A protein surface rich in charged and polar side chains is already well served by water, and a binder has to repay the cost of pushing that water aside. The site here, on an HMA domain-containing protein from the Terrabacteria group, poses this problem with lysine-bearing strands beside a short helical stretch.

Target sequence: MSKIVMKLDELSCPSCMAKIEGALNTTNGVEMAKVLFNASKVKAEFDDNQVTATDLVSKVEGLGYVVQKSKVTEI

Starting minibinder, 80 residues: SYSEKFWRRPVKEFFKLVDKVEDAKDENGGSLSREEARAFAERFIRRFGRELVREIVETEKDQIDEEAIPLLIVFMEMLQ

Folding the sequences together gives this model.
Amino acid sequence: MSKIVMKLDELSCPSCMAKIEGALNTTNGVEMAKVLFNASKVKAEFDDNQVTATDLVSKVEGLGYVVQKSKVTEI
Amino acid sequence: SYSEKFWRRPVKEFFKLVDKVEDAKDENGGSLSREEARAFAERFIRRFGRELVREIVETEKDQIDEEAIPLLIVFMEMLQ
Repeated sequence: MSKIVMKLDELSCPSCMAKIEGALNTTNGVEMAKVLFNASKVKAEFDDNQVTATDLVSKVEGLGYVVQKSKVTEI
Repeated sequence: SYSEKFWRRPVKEFFKLVDKVEDAKDENGGSLSREEARAFAERFIRRFGRELVREIVETEKDQIDEEAIPLLIVFMEMLQ
């Protein structure tokens, strides 16, 4: 299991939370995903055997958000 | 509806400070010393006032990652 924290450009729209959380929480291998709106961050816990950190970043970028950087830690 | 005054300046400035601490750790192994973190927290509290800062810290602490927990601890110590 791993955790990723993605730092995004400043979020201005609350509906962005549901869109990002929905996309990540329906991804195979993602155990949980949460958007930290005021911090402009996305946190997710995922199974490294099913999905990669790069896959999750690509999903968020595919929704139209800019990921400035990310950090992955083993949990 | 939610008051935008509560969200705008002080909350944004709080997370800019958090980002600064996290960025310092990421670049060149540089980190804020406890004394530097306290100085930043003290200036922040003077700027926005103890009550507003206490509310920000309490409501936003779950949005702080482990890299900036030392800054959070300093805020909590100064605001108790």

Every structure and binding outcome below is a computed prediction, not a measurement. Each design makes substitutions in the best binder so far, called the incumbent.

The first design is D26W+E60Q+D65E+M76E, in helix 1, helix 3, a loop and helix 4, respectively. The starting binder has no reliable pose, so the old residues have no assignable contacts. Computed against the start, the set is positive for binding and becomes the incumbent. W26 lies against target S70 and K71, Q60 hydrogen-bonds to target N38, and E65 forms salt bridges with target K3 and K43, while E76 finds no lasting partner. No single substitution can yet take the credit.

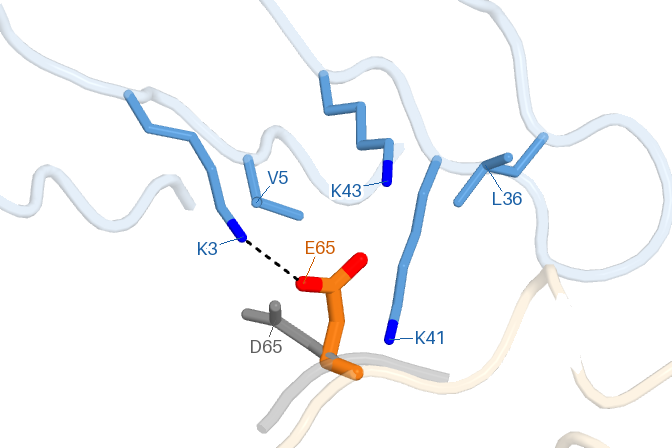
D65E near target K3, L36, K41 and K43, with the old side chain gray, the new one orange and target residues blue. Each close-up shows one of several predicted models, with close polar atoms joined by dashes; the text counts only contacts that most of the models share.

F15M+W26Y+Q60S+Q63F replaces W26 and Q60 along with F15, which rests on target N38 and A39 from helix 1, and Q63, which touches target L36 and hydrogen-bonds to the N38 and A39 backbone from helix 3. With these substitutions, predicted binding comes out far weaker than for the incumbent. No dependable pose remains, and the damage cannot be apportioned.

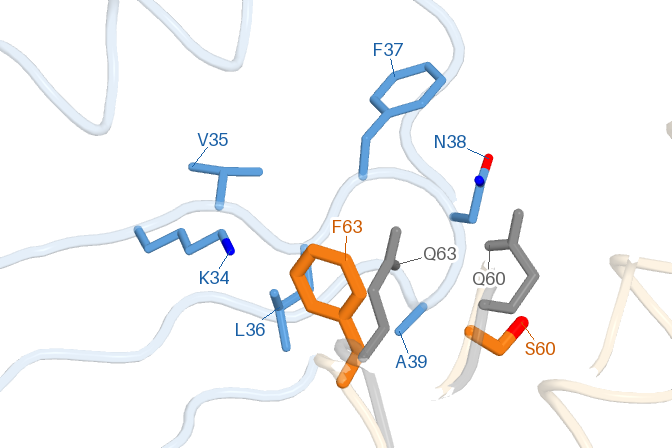
Q63F and Q60S, laid onto the earlier pose, near target L36, F37, N38 and A39.

W26I alone removes the indole that lies on target S70 and K71. If it is made, the binder is expected to bind about equally well, and the incumbent stays. I26 makes no persistent contact, which suggests that the tryptophan's packing adds little.

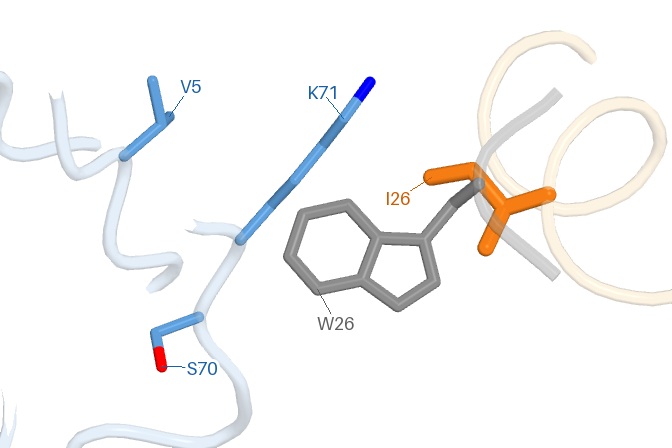
W26I near target V5, S70 and K71.

F15T+W26Y+Q63Y changes that same tryptophan and the residues that meet target L36, N38 and A39. Computed against the incumbent, it is strongly negative for binding. The binder can no longer be placed reliably. Since position 26 tolerates isoleucine, suspicion falls on 15 and 63.

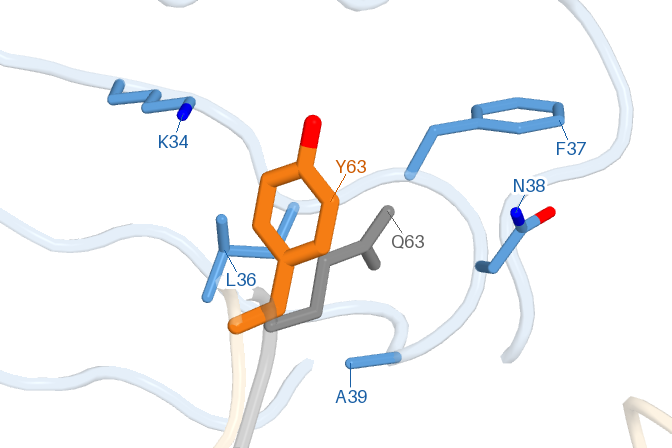
Q63Y, laid onto the earlier pose, near target L36, N38 and A39.

W26D+Q60E+E65D restores the starting residues at positions touching target S70 and K71, N38, and K3 and K43, respectively. With these reversions, modeled binding comes out weaker than for the incumbent. The pose is uncertain again, so M76E, the only substitution left, appears insufficient to establish it.

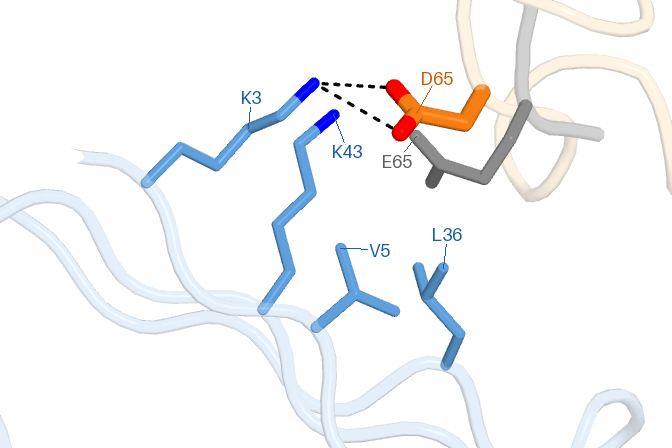
E65D near target K3, V5, L36 and K43.

F15Y+W26D adds a hydroxyl to the ring on target N38 and A39 and removes the indole beside target K71. If the pair is made, the binder is predicted to bind far worse. No trustworthy pose emerges. The hydroxyl may be hard to accommodate, although this design does not isolate it.

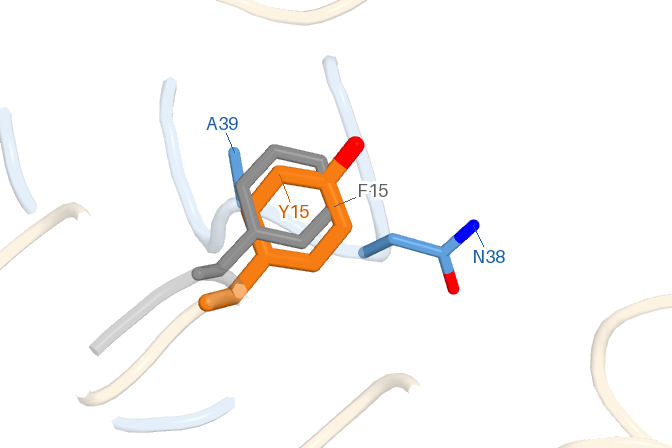
F15Y near target N38 and A39.

D62A+Q63R alters neighbors in helix 3, where D62 only grazes target K34 and Q63 holds the backbone of target N38 and A39. The computed effect on binding is strongly negative. The pose is unresolved, plausibly because arginine cannot accept hydrogen bonds as glutamine does, and because both changes make the binder more positive near target lysines.

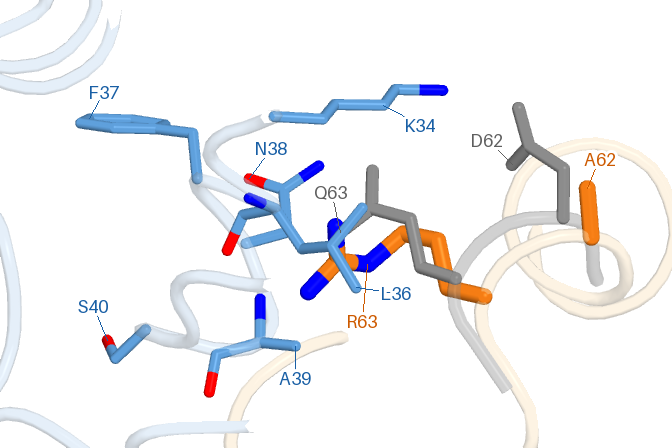
Q63R and D62A, laid onto the earlier pose, near target K34, L36, N38 and A39.

F15I+E22P replaces the ring on target N38 and A39 and a helix 1 glutamate paired with target K41. With this pair, predicted binding comes out far weaker. There is no credible pose to inspect. Proline removes a charge and may distort the helix, while isoleucine lacks a flat face for packing, so either could be responsible.

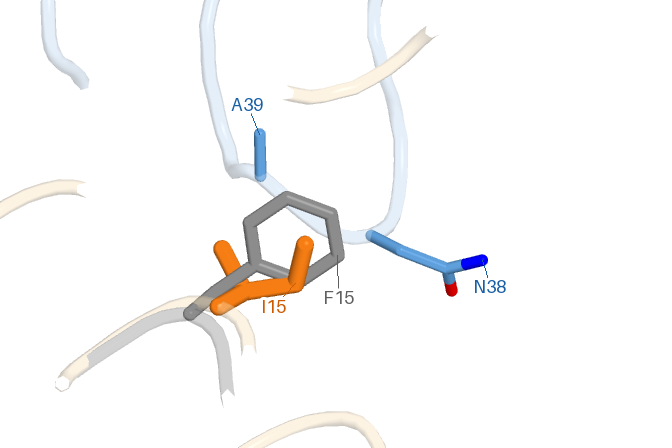
F15I, laid onto the earlier pose, near target N38 and A39.

W26D+E65D changes the tryptophan on target S70 and K71 and shortens the acid paired with target K3 and K43. If both are made, the binder is expected to bind about as well as the incumbent, which is retained. D26 forms a salt bridge with target K71, and D65 keeps the lysine pairings. Binder E66 also reaches target K3, and binder Q63 trades its backbone bond to target A39 for one to F37. The weaker W26D+Q60E+E65D differs only by Q60E, so glutamine at 60 matters in this background. Tolerance of W26D also points to F15Y as the likelier problem in F15Y+W26D.

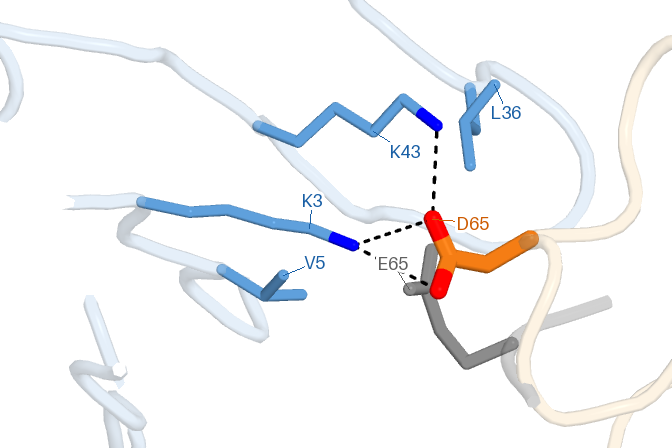
E65D beside target K3, L36 and K43.

Q63E puts a charge on the side chain that meets target L36 and the N38 and A39 backbone. With Q63E, predicted binding comes out stronger, and this design becomes the incumbent. E63 keeps those contacts and adds packing against target N38. A carboxylate of nearly the same shape is probably a better acceptor for backbone NH groups, and it suits a positive surface.

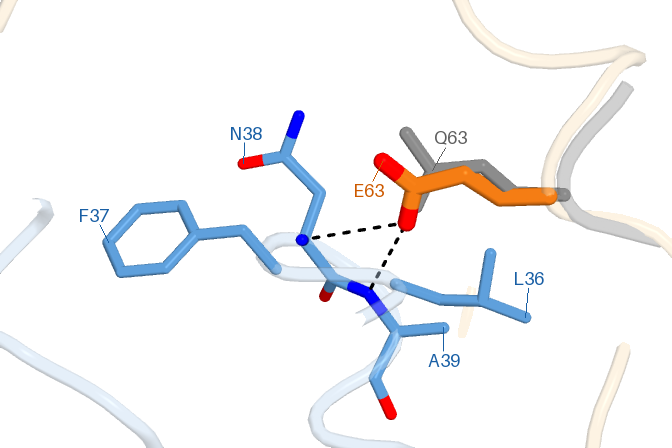
Q63E near target L36, F37, N38 and A39.

A24V+A39E+Q60E+E63Q changes two noncontacting binder alanines, in helices 1 and 2, and swaps the amide and acid that engage target N38. Computed against the incumbent, it is negative for binding. The pose shifts: E60 still hydrogen-bonds to target N38, but neither it nor Q63 packs there, and Q63 keeps its backbone bond only to target A39. The placement of the charge may matter, though the alanine substitutions could contribute.

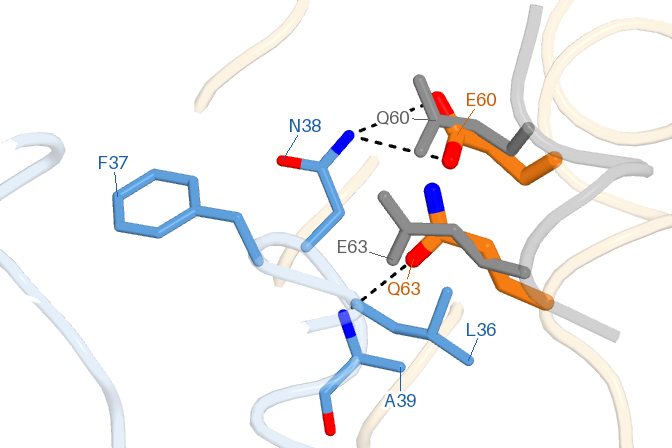
E63Q and Q60E near target L36, F37, N38 and A39.

K25Y+R34E+E51D alters helices 1, 2 and 3 at positions with no sustained target contact. With this set, modeled binding comes out far stronger, and all three are carried forward. The new residues make no stable contact either, so contacts do not explain the gain. A more negative net charge facing the target's lysines is one possibility.

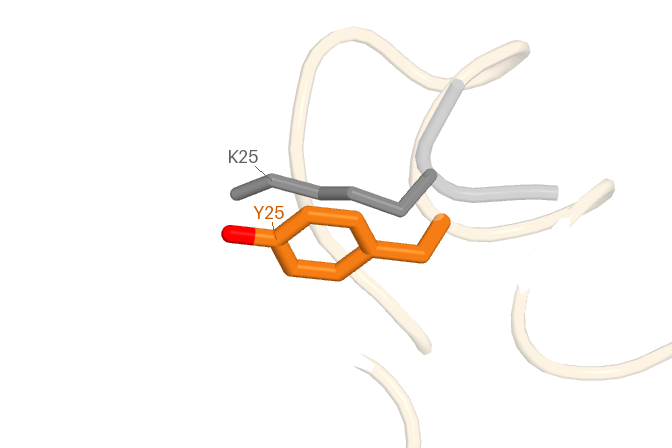
K25Y, with no target residue close enough to be drawn.

R8S removes a helix 1 arginine that forms a salt bridge with E10, in a target loop. If it is made, the binder is predicted to bind worse. S8 has no regular partner, presumably because it is short and uncharged.

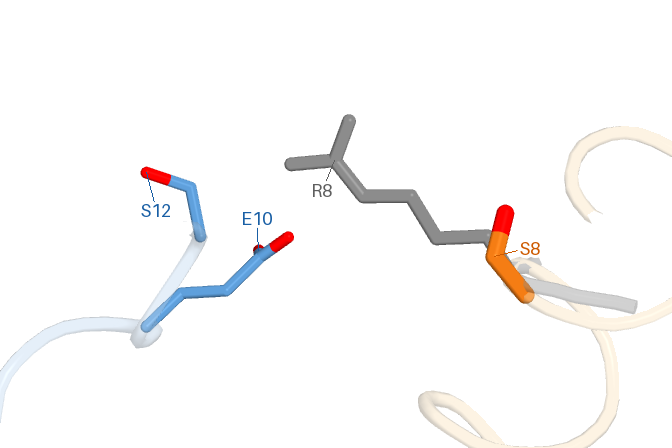
R8S near target E10 and S12.

R8N+E63Y replaces that same arginine and the glutamate bonded to the backbone of target N38 and A39. Relative to the incumbent, the computed result is strongly negative for binding. No reliable pose is found, as in every design with a bulky residue at 63, although none tests such a residue alone.

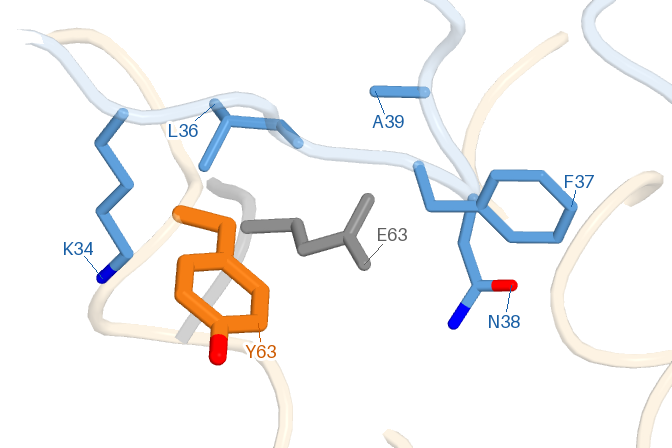
E63Y near target K34, L36, N38 and A39.

E63Q by itself returns an amide to the position touching target L36, N38 and A39. With E63Q, predicted binding comes out weaker. Q63 keeps the same packing and hydrogen-bond partners, which supports the inference that glutamate's advantage lies in its charge.

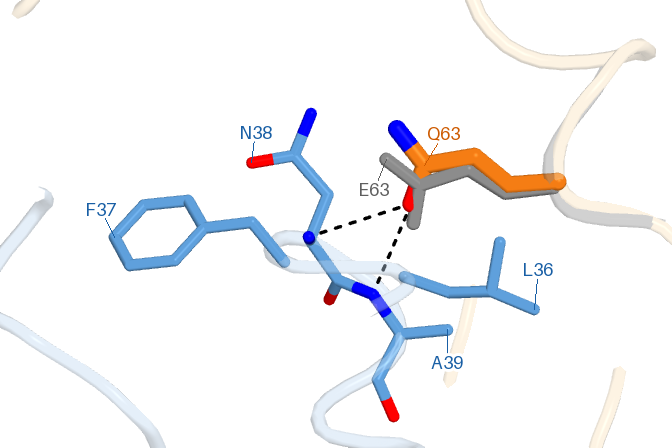
E63Q near target L36, F37, N38 and A39.

K12R+A24V changes two helix 1 residues, a lysine that lies against target E10 in a salt bridge and an alanine without a target partner. If the pair is made, the binder is expected to bind better, and it becomes the incumbent. R12 keeps the salt bridge, V24 makes no lasting contact, and binder E65 gains packing against target K43. Arginine may pair more favorably with the carboxylate, or valine may adjust the binder's own packing, but the two effects are not separated.

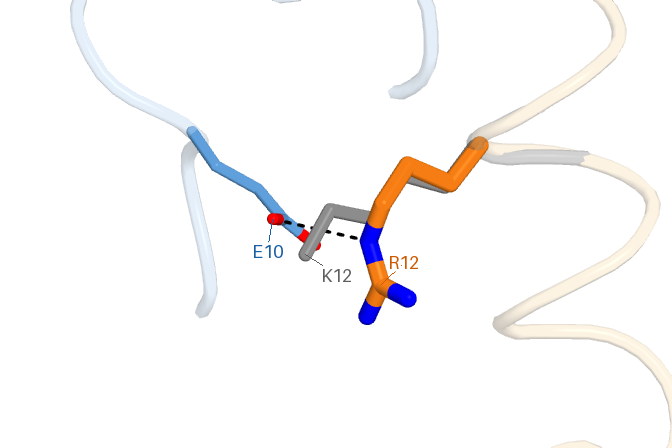
K12R near target E10.

E65H replaces the loop glutamate that pairs with target K3 and K43 and leans on L36 and K43. Computed against the incumbent, it is strongly negative for binding. H65 touches only target L36, and a new salt bridge from binder E66 to target K3 does not compensate. Since aspartate is tolerated here in W26D+E65D, the lost negative charge is the likely cause.

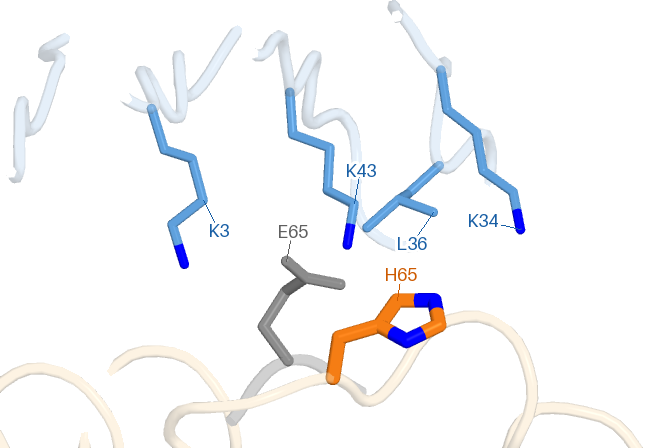
E65H near target K3, K34, L36 and K43.

The best design overall is the incumbent produced by K12R+A24V. Relative to the start it carries K12R+A24V+K25Y+D26W+R34E+E51D+E60Q+Q63E+D65E+M76E, and it is predicted to bind far better, with a confidently modeled interface.

Final sequence: SYSEKFWRRPVREFFKLVDKVEDVYWENGGSLSEEEARAFAERFIRRFGRDLVREIVETQKDEIEEEAIPLLIVFEEMLQ

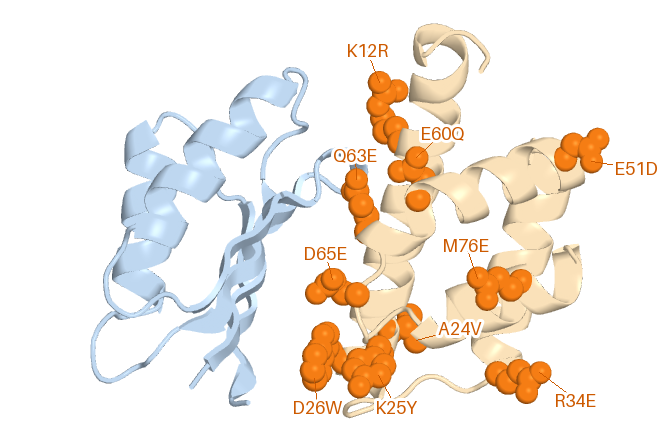
The final complex, with the target pale blue, the binder pale orange and side chains that differ from the start as orange spheres.

Against this target, the predictions favor a binder that grips L36, N38 and A39 and meets the surrounding lysines with acids. The grip comes from phenylalanine at binder position 15, glutamine at 60 and glutamate at 63, with binder V11 also resting on target N38. An acid at 65 serves target K3 and K43, while binder D19 pairs with target K7 and K41, E22 with K41, and D23 with K69. Target E10 calls for the opposite charge: arginine at 12 supplies it, and arginine is preferred to serine at 8, although that contact is not among those in the final model. Position 26 is permissive, and positions outside the interface can matter greatly, perhaps through net charge. The predictions argue against removing the charge at 63 or 65 and against an acid at 60. On the evidence of combined substitutions only, they also disfavor aromatic or positive residues at 63, replacement of F15, and proline at 22.